Designing a minibinder for a polar, loop-lined hydrolase site

This site poses a problem of mixed chemistry: acidic, basic and greasy side chains lie among loops with exposed backbone, and a binder must complement them while paying to displace water. The target is the KANL3/Tex30 alpha/beta hydrolase-like domain-containing protein from Priestia, possibly a single domain of it.

Target: MKQTLPHHSVPYTHIHRGSKKVCIMLSGLGYHYEKPLFYYSTMLMLEEGIDVVHVHYSYNRDFLKQSLQTVAHMMIKDIDPILTHILEAYSYEEIIFLGKSLGTVPILYNFMKQDRFAGATMLLLTPLLNFPELFTSVQESKHQGLLVIGDQDVHYDKQKFQQLHETNFQVDVIKDADHSLDVHPINAHASLTALMNVMNNMKKSLHIVKQH

Starting binder, a helical protein of 94 residues: RSLEEEAMSILSKFAKQAEYMTQENYDEALVALGMLGLLDAELERHLQKLIARLREARREARERGLSEAELERRKDAIREEFVATMRAYVRRKQ

Folding the sequences together gives this model.
Amino acid sequence: MKQTLPHHSVPYTHIHRGSKKVCIMLSGLGYHYEKPLFYYSTMLMLEEGIDVVHVHYSYNRDFLKQSLQTVAHMMIKDIDPILTHILEAYSYEEIIFLGKSLGTVPILYNFMKQDRFAGATMLLLTPLLNFPELFTSVQESKHQGLLVIGDQDVHYDKQKFQQLHETNFQVDVIKDADHSLDVHPINAHASLTALMNVMNNMKKSLHIVKQH
Amino acid sequence: RSLEEEAMSILSKFAKQAEYMTQENYDEALVALGMLGLLDAELERHLQKLIARLREARREARERGLSEAELERRKDAIREEFVATMRAYVRRKQ
């Protein structure tokens, strides 16, 4: 059920089952939480005993024409009050971020660099790594997690992504997959196989032992 | 790695996906090309024209009973024409 904080316009959904772990999910522009990657990621988190937050921001097409700095600051302004409320009102010991496309911007631009999230697991689906600032953020990060992209995604570059093997991310490049991680030429079976592999690798990332 | 190489990588990936282009994938291609300084009305016209031409090729193949092999040859020709057009466009914008 969607909720809205006093004096804040962006709704959120909090699937609260009393876990000490929470996954903050940040959607794409048109890739919302009912789409396969989020639908099954939500199911996986609940199966693993992890509470889920969906942040329901909504941006028009002109939003993407603004600078990266402007996009990031506006998204952080929309997300941070919800994040702060969740973390102050509930006693979570472990935080997971799951971002898809546009949703990776506030993570890579800001949240990943905050001391309070130094131990967080980062799940990055089709991140916008054509932006050099976001690529550098991943490259310099000590966070562990999962980074998934299709080799037909416009944000994929083979040489750039080979550099990410030095990080603590598991980097999955899906052959023939686009920005939705659907396989081309259009193929339902291959696309479902890709989705299953992403879910398997996401599950593995949730069980990695973190070090100080 | 030149601006032209980076732009043409994006545009070639777009061309492979164009027949089944979604709004999200279209918008992300615009973001990536805009980052390279290439986003304008001329670019968008070419992207939309490619989508329309590929969809029309499938419709015409169906109406005329063309084989899948002949349809693919026609789509390949449309994509190659697009790539050549875009390379000229990119060179003009440098």

All structures and outcomes here are computer predictions, not measurements. Each mutant is compared with the template, the best design so far, and every swap is in the binder.

Problem. How does K16R/E28D, spanning helices 1 and 2, compare with the starting template?

Solution. Predicted binding is essentially unchanged, so the template stays. Arg16 leans on target Gln152, which lysine only grazes. The shorter Asp28 keeps the hydrogen bond to target His155, but loses the one to Ser101 and sits near the like charge of Asp153. A gain and a loss may cancel.

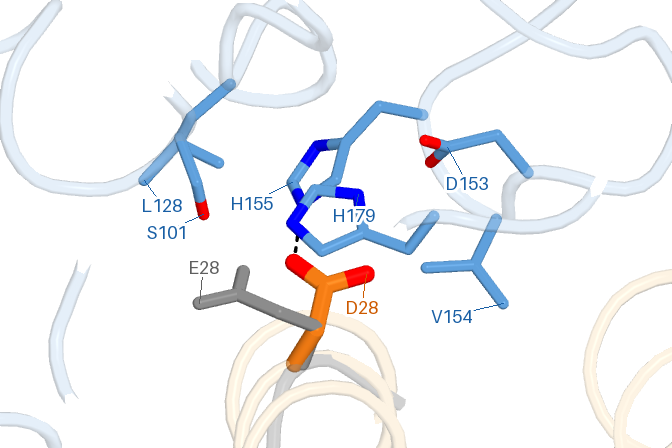
E28D near target Ser101, Asp153, His155 and His179, with the old side chain gray, the new one orange and target residues blue. Only one of the repeated predictions is pictured each time, with dashes for its possible hydrogen bonds; only those that persist from model to model count as bonds in the text.

Problem. What does M35Q do in helix 2?

Solution. The mutant ranks better and becomes the template. Methionine rests against target Asn130 and Phe131. Glutamine keeps the Phe131 contact and adds a hydrogen bond to the Asn130 backbone, suggesting that an amide suits this partly polar spot.

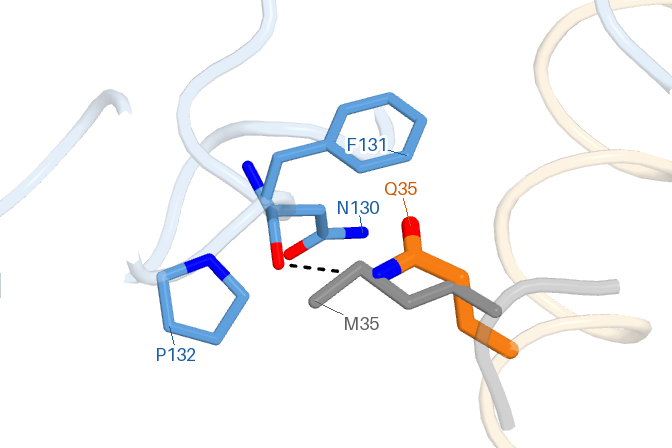
M35Q beside target Asn130, Phe131 and Pro132.

Problem. What follows from D27Q, also in helix 2?

Solution. Computed binding goes down, and Asp27 stays. Aspartate forms a salt bridge with target Arg61, whereas neutral glutamine merely brushes Arg61 and Leu29. Binder Asn25 also loses touch with target His179. The missing charge pair is the likeliest cause.

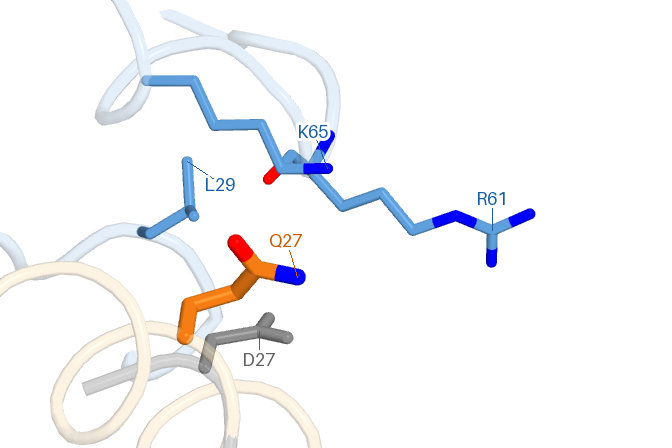
D27Q with target Leu29, Arg61 and Lys65.

Problem. How does K13N/E24V, one swap in each of the first two helices, fare?

Solution. It ranks far worse and is discarded. In the template, Lys13 hydrogen-bonds to the backbone of target Asp153 and Tyr156, while Glu24 pairs with target Lys100, bonds to Ser180 and lies against Tyr31 and His179. The mutant cannot be placed reliably on the target, so its contacts are unknown and neither swap can be singled out.

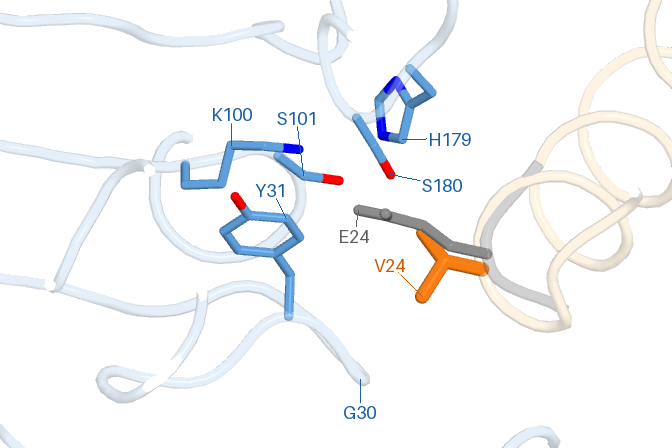
E24V with target Tyr31, Lys100, His179 and Ser180.

Problem. What is the effect of R1P/E24Y, at the N-terminus and in helix 2?

Solution. The pair is predicted to impair binding and is dropped. Proline gives up the salt bridge from Arg1 to target Asp157. Tyr24 fits against target Gly30, Tyr31 and His179 and hydrogen-bonds to Lys100 and Ser101, but lacks glutamate's charge. Either lost salt bridge could matter.

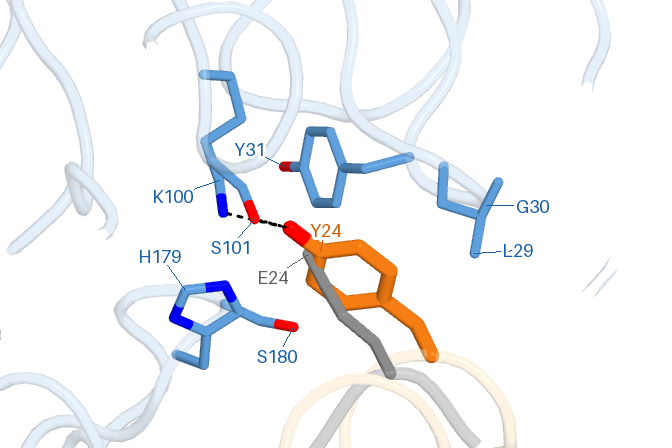
E24Y among target Gly30, Tyr31, Lys100, Ser101 and His179.

Problem. Where does K13T/E24H stand against the template?

Solution. It is a poorer predicted binder and is set aside. Thr13 touches target Val154 but lacks lysine's bonds to the loop backbone, probably for want of reach. His24 hydrogen-bonds to target Lys100 and the Leu29 backbone, without the salt bridge. These new contacts apparently do not repay the losses.

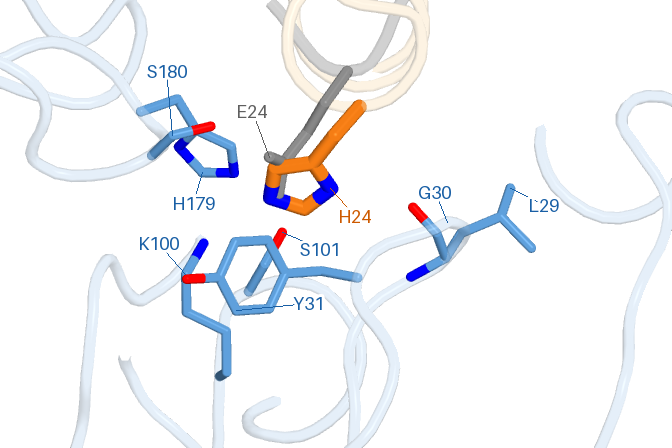
E24H near target Leu29, Tyr31, Lys100 and His179.

Problem. What happens with E28M/L43V, in helices 2 and 3?

Solution. Predicted binding is improved, and both swaps enter the template. Met28 gives up glutamate's hydrogen bond to target His155 but stays against His179. Position 43 has no lasting target contact with either side chain. Methionine plausibly avoids the cost of burying a charge near target leucines, although Val43 may contribute indirectly.

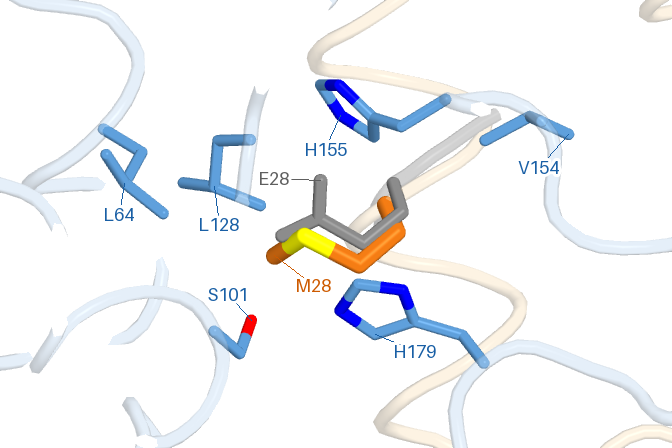
E28M among target Leu64, Leu128, His155 and His179.

Problem. How does S9D/L11F/E72Q, in helices 1 and 4, perform?

Solution. Computed binding goes up, and the template takes all three swaps. None of the old residues holds a target contact, and of the new ones only Asp9 even grazes the target, at Tyr156. Elsewhere, binder Met28 now reaches target Leu64 and Leu128, while binder Glu24 loses His179 and Ser180. The binder may settle differently, but direct contacts do not explain the gain.

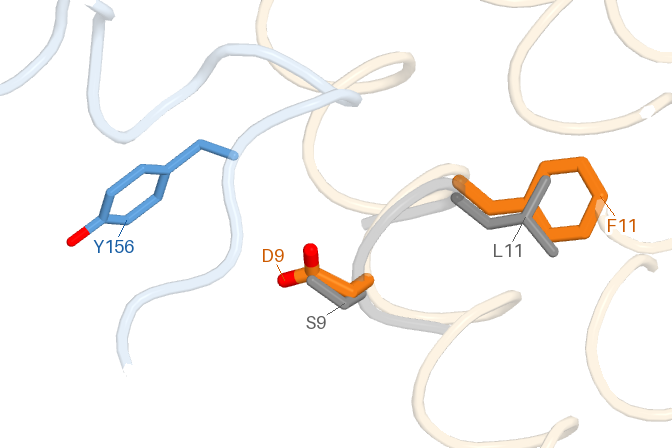
S9D and L11F, shown with target Tyr156.

Problem. What comes of I10L/A29P, in helices 1 and 2?

Solution. Predicted binding is sharply reduced, and neither swap is kept. Leu10 touches target Val154 as isoleucine does, and Pro29 meets it more fully than alanine, so the contacts do not account for the drop. Proline lacks the backbone NH that a helix needs and may distort helix 2, though it is not tested alone.

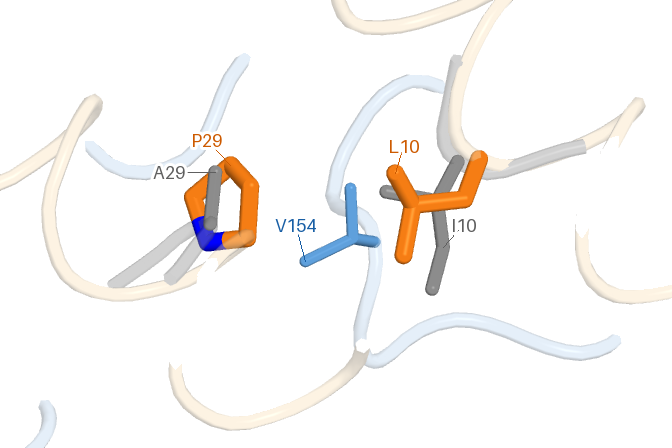
I10L and A29P beside target Val154.

Problem. What does D9L do in helix 1?

Solution. This mutant ranks worse, so Asp9 remains. Leucine loses aspartate's faint contact with target Tyr156 and finds no replacement. So small a contact is a weak explanation; a greasy side chain may simply be ill suited to this position at the edge.

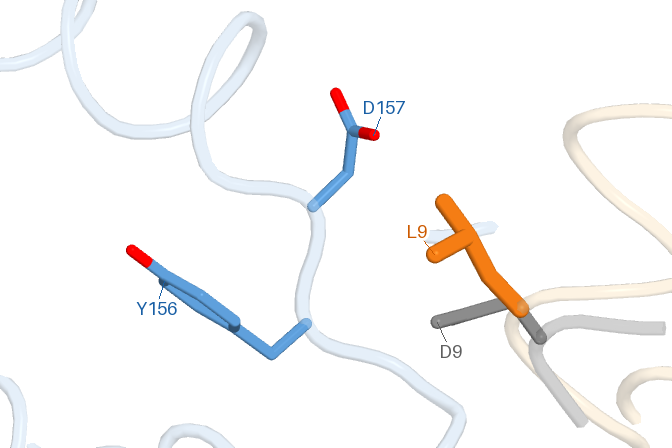
D9L near target Tyr156 and Asp157.

Problem. How does R1A/K16F/E44W, at the N-terminus and in helices 1 and 3, compare?

Solution. It is a much poorer predicted binder, and the template stands. Phe16 lies against target Gln152, Asp176 and His184, making more contact than lysine. However, Ala1 and Trp44 fall out of touch with the target, forfeiting salt bridges to Asp157 and Arg61, respectively. Those losses may outweigh anything the ring offers.

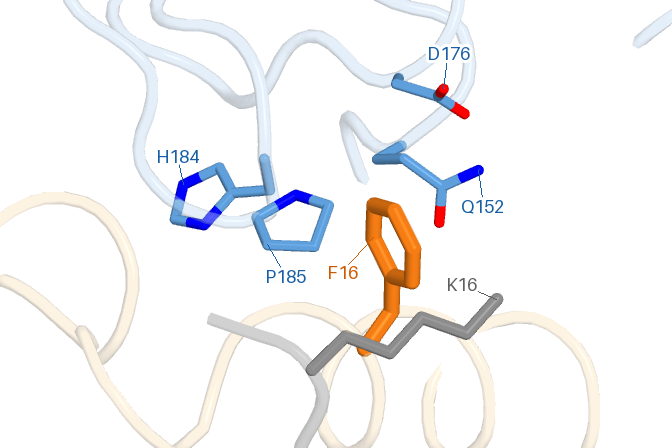
K16F with target Gln152, Asp176, His184 and Pro185.

Problem. What results from Q17D/V31I, in helices 1 and 2?

Solution. Computed binding goes down, and both swaps are left behind. Asp17 gains a hydrogen bond to target His184, but loses glutamine's bond to the Gln152 backbone and brings a negative charge close to Asp178. Ile31 keeps valine's contacts with target Leu64 and Phe131, making position 17 the likelier source of trouble.

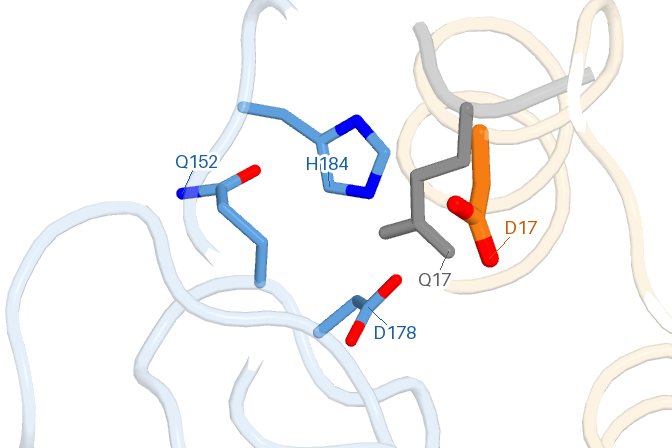
Q17D beside target Gln152, Asp178 and His184.

Problem. How does Q17R/Y20D/D27T, running from helix 1 through the loop into helix 2, fare?

Solution. It ranks far worse and is not adopted. Arg17 forms a salt bridge with target Asp178 and bonds to His184, but lets go of the Gln152 backbone. Asp20 scarcely reaches target Ile186, on which tyrosine rests, and Thr27 loses the salt bridge to target Arg61. That last loss echoes D27Q, though the blame may be shared.

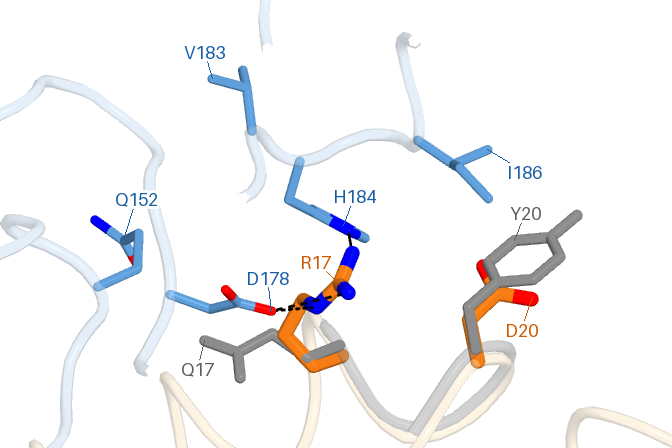
Q17R and Y20D with target Gln152, Asp178, His184 and Ile186.

Problem. What is the effect of R1K/N25E/Q35E, at the N-terminus and in helix 2?

Solution. Predicted binding is reduced, leaving the template as it is. Lys1 preserves the salt bridge to target Asp157, and Glu35 stays against target Phe131. Glu25 still bonds to target Ser180, but replaces asparagine's hydrogen bond to Asp178 with a like-charge approach. Repulsion there is a reasonable inference.

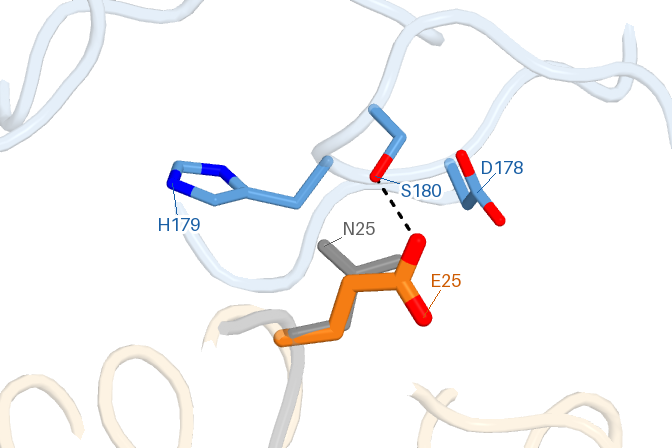
N25E near target Asp178, His179 and Ser180.

Problem. What happens with E24Q/A32L/E44Q, in helices 2 and 3?

Solution. Computed binding goes down steeply, and the swaps are rejected. Gln24 bonds to the backbone of target Gly30 but leaves Tyr31. Leu32 extends beyond alanine's partner, target Val154, to Asn130 and His155, possibly crowding them. Gln44 loses the salt bridge to target Arg61. Any of these could contribute.

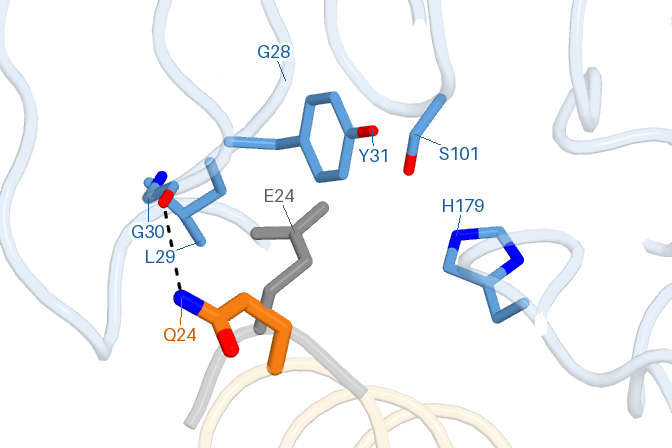
E24Q with target Gly30, Tyr31, Ser101 and His179.

The best design carries S9D/L11F/M35Q/E28M/L43V/E72Q. It ranks far better than the start, and its interface is predicted with confidence.

Final binder: RSLEEEAMDIFSKFAKQAEYMTQENYDMALVALGQLGLLDAEVERHLQKLIARLREARREARERGLSEAELQRRKDAIREEFVATMRAYVRRKQ

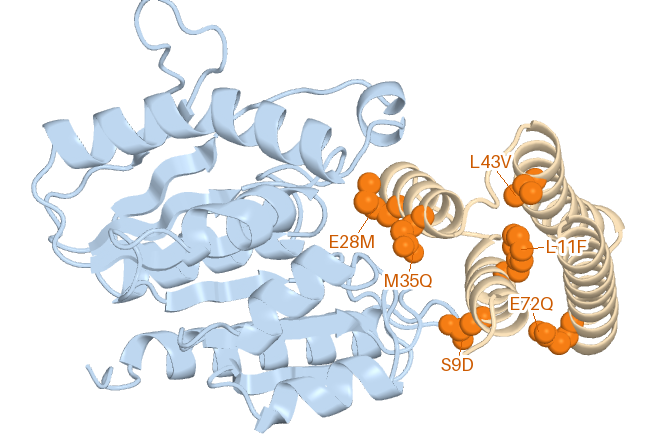
The final complex, with the target pale blue, the binder pale orange and side chains that differ from the start as orange spheres.

The predictions favor a binder with a hydrophobic center and well-matched polar surroundings. In helix 2, Met28 meets target Leu64, Leu128 and His179, and Val31 meets target Leu64 and Phe131. Small Ala32 joins Ile10 of helix 1 against target Val154, while Tyr20 covers target Ile186. At position 35, beside target Phe131, glutamine is preferred to methionine.

Around this center, the favored designs keep acids at 27 and 44 for target Arg61, a base at 1 for target Asp157, and the long Lys13 for the backbone of target Asp153 and Tyr156. Neutral amides at 17 and 25 supply hydrogen bonds around target Gln152, Asp178 and Ser180, and Glu24 lies against target Gly30 and Tyr31.

The predictions argue against removing the charge at 27 or placing leucine at 9. Less certainly, since these swaps come only in combinations, they discourage acids facing target Asp178, proline within helix 2, bulk at 32, and replacing Lys13, Glu24 or Glu44. Added contacts often fail to rescue a mutant that also surrenders a salt bridge.